The target was the ribonuclease P protein component from Bacteroidota.

Target sequence: MNSQHLPKNMRVRGLKAVHTLFDLGESFFIHPFRVVYVYRGGESLQPVRLLVSVSRRNFRRAVDRNVLKRRIKEGWRKNIGPETEKLKNMDVGLIYVSKKIEQYSSIEDKIIQIIERLNHLNEGSQ

Starting nanobody (VHH), numbered sequentially along the chain: DVQLQESGGGLVQAGGSLRLSCAASGSISDFFFVGWWRQAPGKEREFVARILDGKSIYLADSVKGRFTISIDSAENTLALQMNRLKPEDTAVYYCFAMDARDYWGQGTQVTVSS

Folding the sequences together gives this model.
Amino acid sequence: MNSQHLPKNMRVRGLKAVHTLFDLGESFFIHPFRVVYVYRGGESLQPVRLLVSVSRRNFRRAVDRNVLKRRIKEGWRKNIGPETEKLKNMDVGLIYVSKKIEQYSSIEDKIIQIIERLNHLNEGSQ
Amino acid sequence: DVQLQESGGGLVQAGGSLRLSCAASGSISDFFFVGWWRQAPGKEREFVARILDGKSIYLADSVKGRFTISIDSAENTLALQMNRLKPEDTAVYYCFAMDARDYWGQGTQVTVSS
């Protein structure tokens, strides 16, 4: 496995978790992302989990979807660190809604903005 | 701007069936998320069913086995087939679609008499 992949405990997985996130979660928009998020609850702090979705209807070719997913996951992995402690027990979905394949630097810049907004939404965790 | 219009609501006896349709001014298949919510008098709007990315279907526990959700590509509509209706299903049913923005229909009344 590539050492740059997100660990399994940092990925949203399972039918109920996906339902809770996408169907019941809260959201906001920072182009090119629709961001959905929800708190899992629980007694112990668990790392933030990520799910990335790139629409098949916007990108017919799997190679294009995989390029975008890889860029998004890498931008997320590089910018999740000690300063994101406030995101504990949060599930986050990044839905790529642009019809253009954005450059990595643009994607990473927006991911940094998303992380900053999520941190501010979670200020009550202090 | 996208507009959603529901149809197919009405009065039906318990145990009966209704089929709701939602027409979109754009292509219904272009949305990442399409689904149905409902709101009974005095209650909050609650999730009923949705399709993610044209493939992933999820239905609320209260309607599983009774309701079916689908996209009719030929008619460009989102459909909700409601079978074995109960008085508890009485509500205004809203079509919902999402990409960068949220889009809601005006709602259609479903009334299930005992």
């Amino acid at each position: 496995m590539n050492s740059q992949h997100l660990p399994k405990n940092m990925r949203v997985r399972g039918l109920k978790a996906v339902h809770t996130l996408f169907d019941l979660g809260e959201s906001f928009f920072i182009h090119p992302f629709r961001v959905v998020y929800v708190y899992r609850g629980g007694e112990s702090l668990q790392p933030v989990r990520l799910l990335v979705s790139v629409s098949r209807r916007n990108f017919r070719r799997a190679v294009d979807r995989n390029v975008l997913k890889r860029r998004i996951k890498e931008g997320w992995r590089k910018n999740i660190g000690p300063e994101t402690e406030k995101l504990k027990n949060m599930d986050v979905g990044l839905i790529y809604v642009s019809k253009k394949i954005e450059q990595y630097s643009s994607i990473e810049d927006k991911i940094i903005q998303i992380i900053e907004r999520l941190n501010h939404l979670n200020e009550g965790s202090q | 701007d996208v507009q959603l219009q529901e149809s197919g609501g009405g009065l039906v006896q318990a145990g009966g069936s209704l089929r709701l349709s939602c027409a979109a001014s754009g292509s219904i298949s272009d949305f990442f998320f399409v689904g149905w919510w409902r709101q009974a008098p005095g209650k909050e709007r609650e999730f009923v069913a949705r399709i993610l990315d044209g493939k992933s279907i999820y239905l609320a526990d209260s309607v599983k086995g009774r309701f079916t959700i689908s996209i009719d590509s030929a008619e460009n509509t989102l459909a909700l087939q409601m079978n074995r209706l109960k008085p508890e299903d009485t509500a205004v049913y809203y079509c919902f679609a999402m990409d960068a923005r949220d889009y809601w229909g005006q709602g259609t009344q479903v009334t299930v008499s005992s």

All structures and effects on binding described here came from computational prediction, not from laboratory tests.

The first mutant was R50→E/R101→F. Binder R50 in CDR2 had formed a salt bridge with target D23, while R101 in CDR3 had only grazed target R34. Interaction with the target was predicted to be favoured over the starting design, and this mutant became the current lead. E50 hydrogen-bonded to target H19, and F101 rested against target F29. Binder F33, W37 and S56 gained contacts with target V18, D23 and L15, respectively, while F32 and F47 lost some. The new hydrogen bond and aromatic contact may have outweighed placing E50 near the like-charged D23, but neither mutation was tested alone.

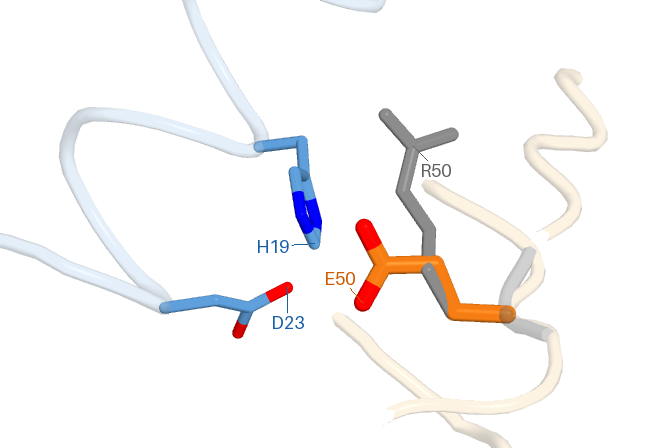
R50→E beside target H19 and D23, with the old binder laid onto the new pose, the old side chain gray, the new one orange and target residues blue. Each close-up shows one of several predicted models, with close polar atoms joined by dashes; the discussion ignores those that don't recur across predictions.

In F32→W/D99→M, the binder's CDR1 residue F32 had lain against target F22 and L51. D99 in CDR3 had hydrogen-bonded to target S55 and formed a salt bridge with R57. Predicted binding became far worse than for the current lead. No reliable complex emerged, so new contacts could not be assigned. Tryptophan may have been too bulky, and methionine could not replace the aspartate's charge.

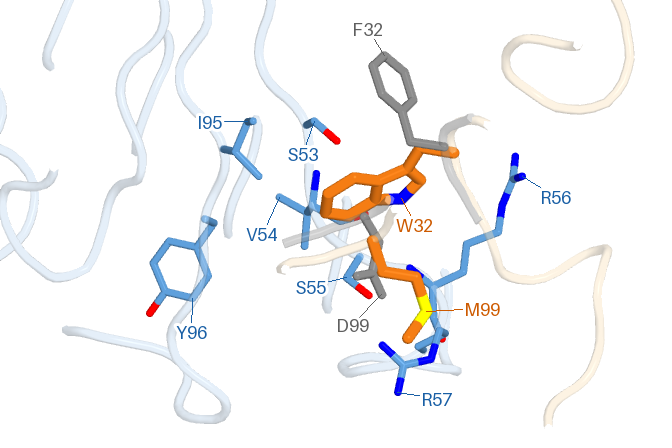
F32→W/D99→M laid onto the earlier design's pose, near target S53, S55, R57 and I95.

S56→D/Y58→R altered CDR2, where S56 had touched target L15 and Y58 had lain along target K16 and H19. In the model, this mutant performed far worse than the current lead and had no dependable placement. A charge beside leucine, or an arginine facing lysine, could each have been unfavourable.

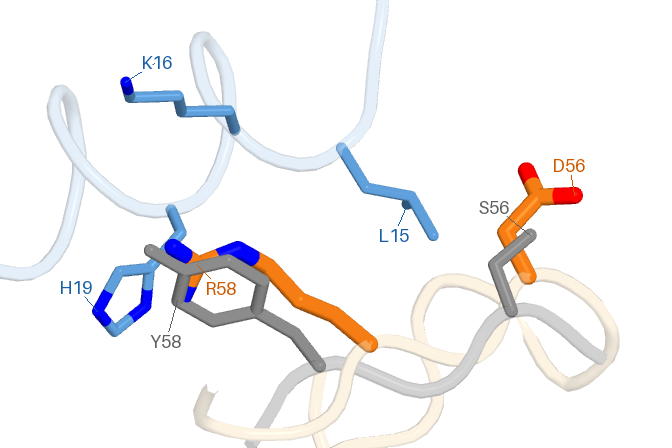
S56→D/Y58→R near target L15, K16 and H19.

F31→D/Y58→R again replaced the tyrosine beside target K16 and H19, along with CDR1 residue F31, which had contacted target R57. The computed outcome was much looser binding than the current lead, with no well-defined complex. Y58→R was common to this mutant and the previous one, making it a plausible cause, although it was never isolated.

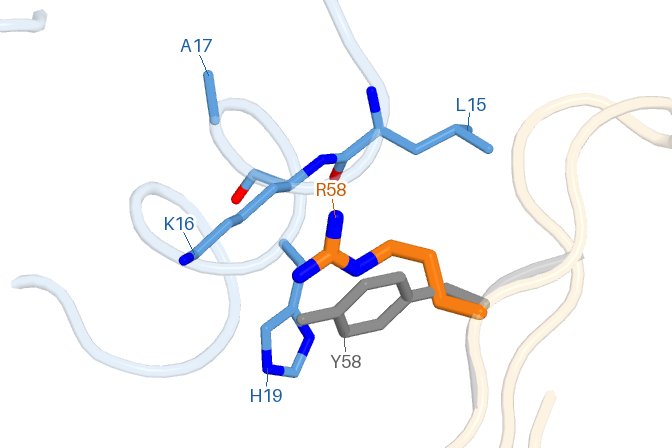
Y58→R laid onto the earlier design's pose, near target L15, K16 and H19.

S29→D/A100→I changed a CDR1 serine that scarcely reached target R56 and a CDR3 alanine that touched target V97. The mutant's predicted grip was looser than the current lead's. D29 remained at the fringe of R56, while I100 contacted target S55 and V97 and made a backbone hydrogen bond to R34. These added contacts did not explain the decline.

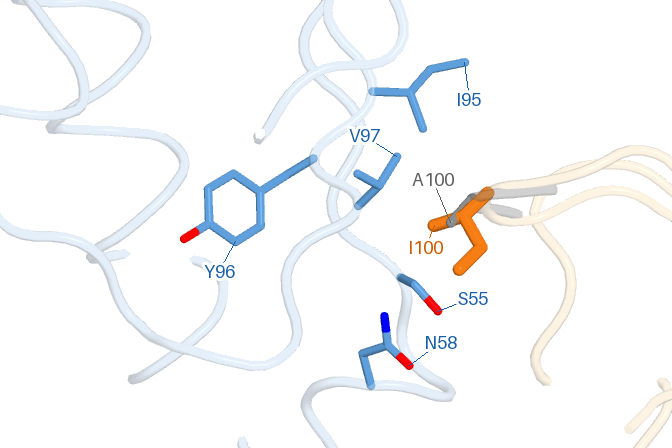
A100→I near target S55, I95 and V97.

D99→E lengthened the binder's acidic side chain that engaged target S55 and R57. Given this mutation, the binder was expected to bind worse than the current lead. E99 kept the hydrogen bond to S55 and added one to the backbone of target R56, but lost the R57 salt bridge. The extra methylene may have positioned the charge less well in this background.

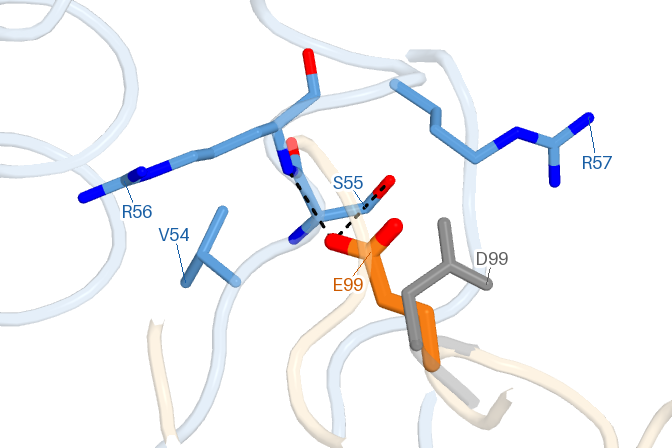
D99→E beside target S55, R56 and R57.

L52→A shortened a CDR2 side chain that had rested on target L15 and V18. Interaction was predicted to be strongly disfavoured relative to the current lead, and the model could not settle on a complex. Alanine was probably too small to cover this hydrophobic patch on the target helix.

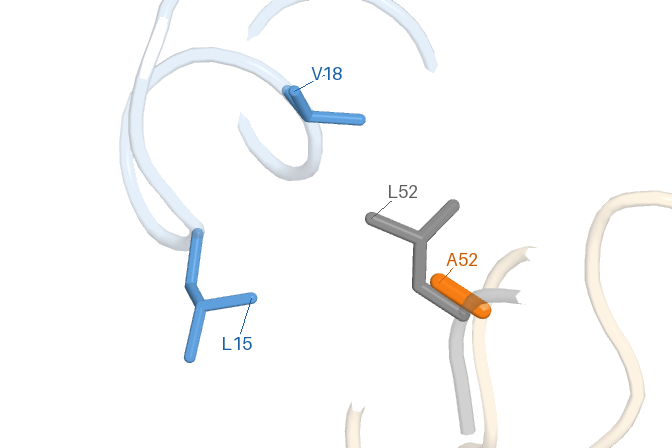
L52→A beside target L15 and V18.

D30→G/F32→P/F96→Y changed two CDR1 positions and one in CDR3. D30 had contacted target R57 and formed a salt bridge with R60, F32 had touched target F22 and L51, and F96 had only brushed target D23. Modelled binding fell far below that of the current lead, without a trustworthy structure. Glycine and proline may have distorted CDR1 while removing its side-chain contacts, but the three effects could not be separated.

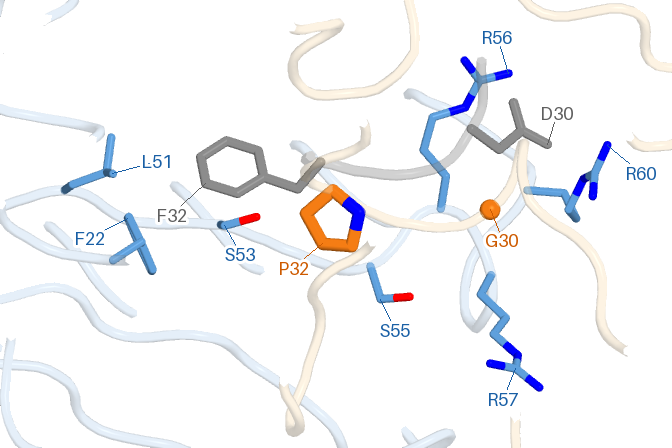
D30→G and F32→P near target F22, L51, R57 and R60.

D102→Y/Y103→F replaced two CDR3 residues. D102 had formed a salt bridge with target R34, whereas Y103 had marginal contact with target R57. This mutant performed far worse than the current lead in the prediction, and its position on the target was uncertain. Loss of the charge pair seemed the likelier cause, since Y103→F removed only a peripheral hydroxyl.

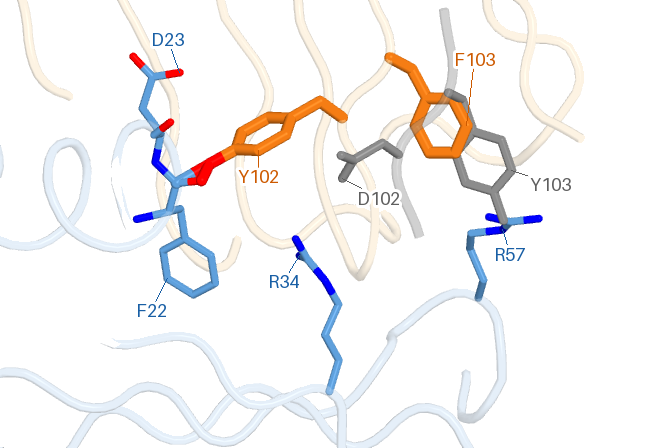
D102→Y/Y103→F near target D23, R34 and R57.

D99→Y put an aromatic ring in place of the binder aspartate that bonded to target S55 and R57. The prediction was for much weaker binding than the current lead, with no credible bound arrangement. As this mutation stood alone, it suggested that the polar, basic loop of the target was poorly suited to a large neutral residue here.

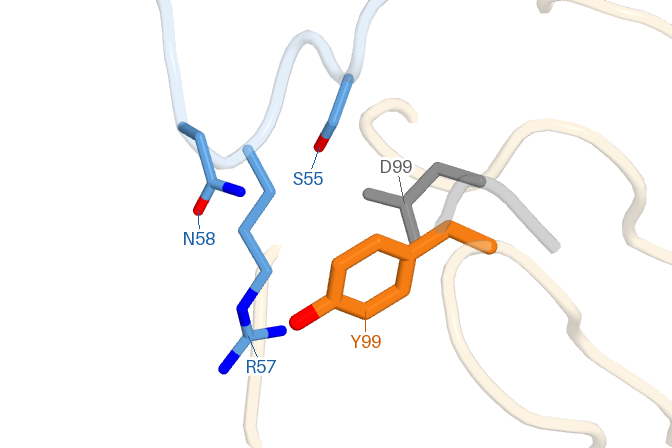
D99→Y beside target S55, R57 and N58.

In S29→A/F32→L/L52→I, binder S29 had been at the edge of target R56, F32 had contacted target F22 and L51, and L52 had contacted target L15 and V18. The modelled grip was much tighter than before, and this mutant became the current lead. L32 kept F22 and reached target S53 and I95, I52 kept V18, and A29 made no persistent contact. Binder Y58 picked up L15, while D30 lost its salt bridge to R60. Leucine may have fitted between the target's helix and strands better than phenylalanine, although the gain could be assigned only to the three mutations together.

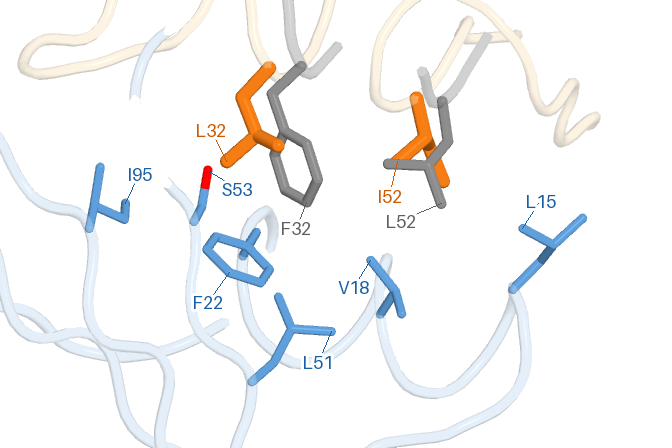
F32→L and L52→I near target L15, V18, F22, S53 and I95.

D30→N/E50→S/D102→I removed three acidic groups from the binder. D30 had lain against target R56 and R57, E50 had hydrogen-bonded to target H19 near D23, and D102 had paired with target R34. The mutant was expected to bind far worse than the current lead, and no convincing complex was obtained. Any relief of repulsion at D23 was apparently outweighed by weaker complementarity to the target's arginines or by loss of the H19 bond.

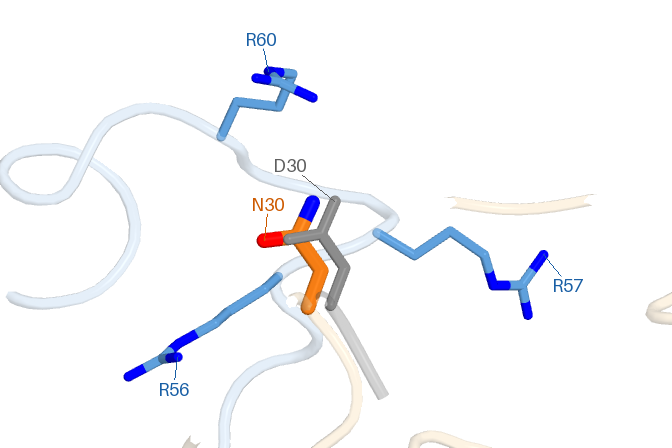
D30→N near target R56, R57 and R60.

F33→L changed a CDR1 residue that had spanned target V18, F22 and D23. Interaction was predicted to be favoured over the current lead, which this mutant replaced. L33 touched only F22, and binder D99 gained a backbone hydrogen bond to target R34. The smaller side chain may have let the neighbouring loops settle more closely, despite making fewer contacts itself.

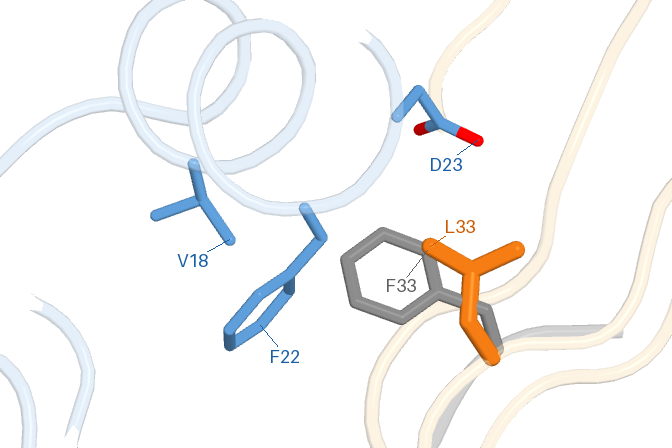
F33→L beside target V18, F22 and D23.

D99→E was then tested in this new background, where binder D99 bonded to target S55, paired with R57 and made the backbone bond to R34. Predicted binding stayed about where it was, and the current lead was retained. E99 again lost the R57 salt bridge but kept both hydrogen bonds. Binder D30 regained its salt bridge to target R60, and M98 reached target I95. These gains may have offset the loss, suggesting that the cost of glutamate depended on the surrounding sequence.

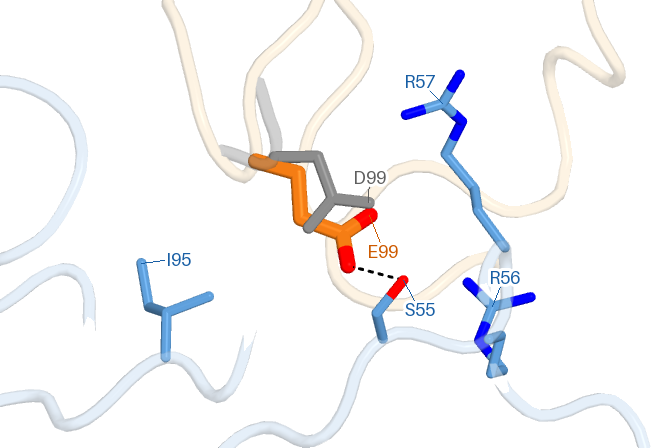
D99→E near target S55, R56, R57 and I95.

L33→V further shortened the binder side chain touching target F22. In the model, the mutant performed on par with the current lead and was not carried forward. V33 still contacted F22, which binder I52 now also reached, while D99 lost its hydrogen bond to target S55. Either aliphatic residue appeared sufficient at position 33.

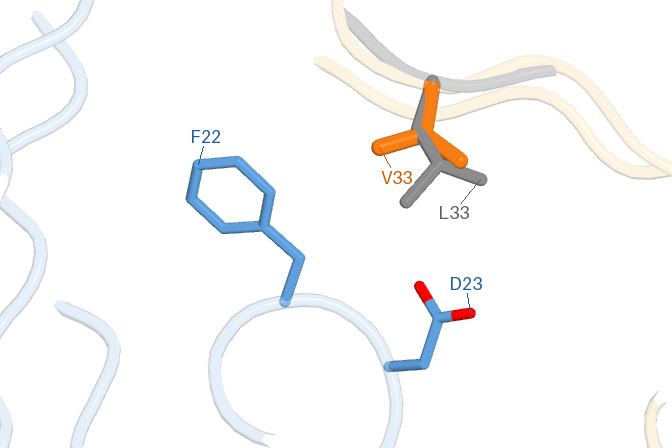
L33→V beside target F22 and D23.

In L32→F/M98→W/F101→G, binder L32 had contacted target F22, S53 and I95, M98 had lain against target F22 and R34, and F101 had rested on target F29. The computed result was far looser binding than the current lead, with no reliable placement. Two larger rings may have crowded the area around F22, while glycine left no side chain to meet F29.

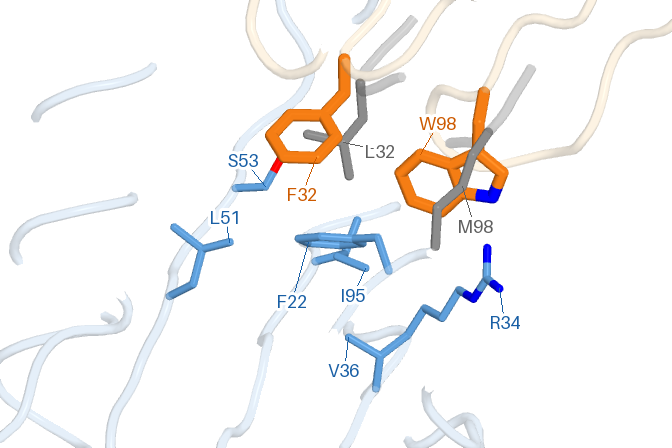
L32→F and M98→W near target F22, R34, S53 and I95.

F101→M replaced the CDR3 ring that rested on target F29. The mutant's predicted grip was neither appreciably tighter nor looser, and the current lead was kept. M101 preserved the F29 contact, suggesting that a sizeable hydrophobic side chain sufficed without being aromatic.

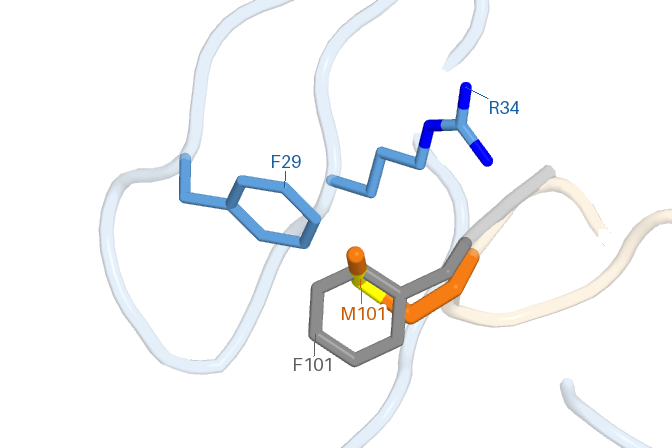
F101→M near target F29 and R34.

The best design overall carried S29→A/F32→L/F33→L/R50→E/L52→I/R101→F. It was predicted to bind far better than the starting nanobody, through a confidently modelled interface.

Final sequence: DVQLQESGGGLVQAGGSLRLSCAASGSIADFLLVGWWRQAPGKEREFVAEIIDGKSIYLADSVKGRFTISIDSAENTLALQMNRLKPEDTAVYYCFAMDAFDYWGQGTQVTVSS

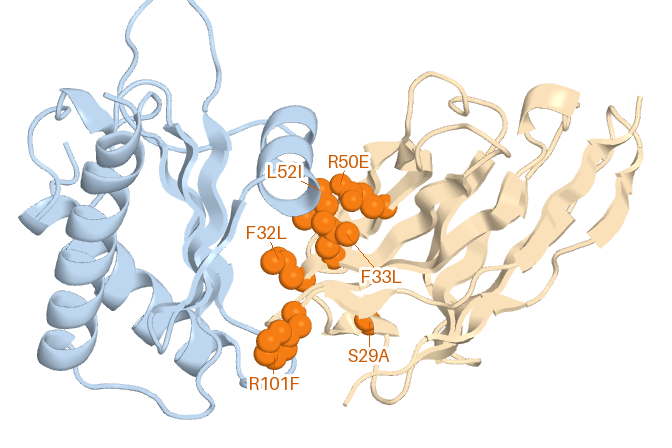
The whole final complex, with the target pale blue, the binder pale orange and side chains that differ from the start as orange spheres.

The predictions favoured a binder that covered the target's hydrophobic patches with moderately sized side chains and met its arginines with acids. At target F22, leucine suited binder position 32, and leucine or valine suited position 33, with M98 alongside. Along the same target helix, the best design placed I52 on V18, Y58 on L15, K16 and H19, and E50 in a hydrogen bond with H19. Position 101 accepted phenylalanine or methionine against target F29. Binder D30 and D53 paired with target R56, D99 with R57, and D102 with R34. Aspartate was the safer choice at position 99, since glutamate at best matched it.

The clearest changes to avoid were alanine at binder position 52 and tyrosine at 99, each of which sharply weakened predicted binding on its own. The predictions also disfavoured tryptophan or proline at 32, arginine at 58, added bulk at 98 or 100, glycine at 101 and loss of the acids at 30 or 102, although these were seen only in combination with other mutations.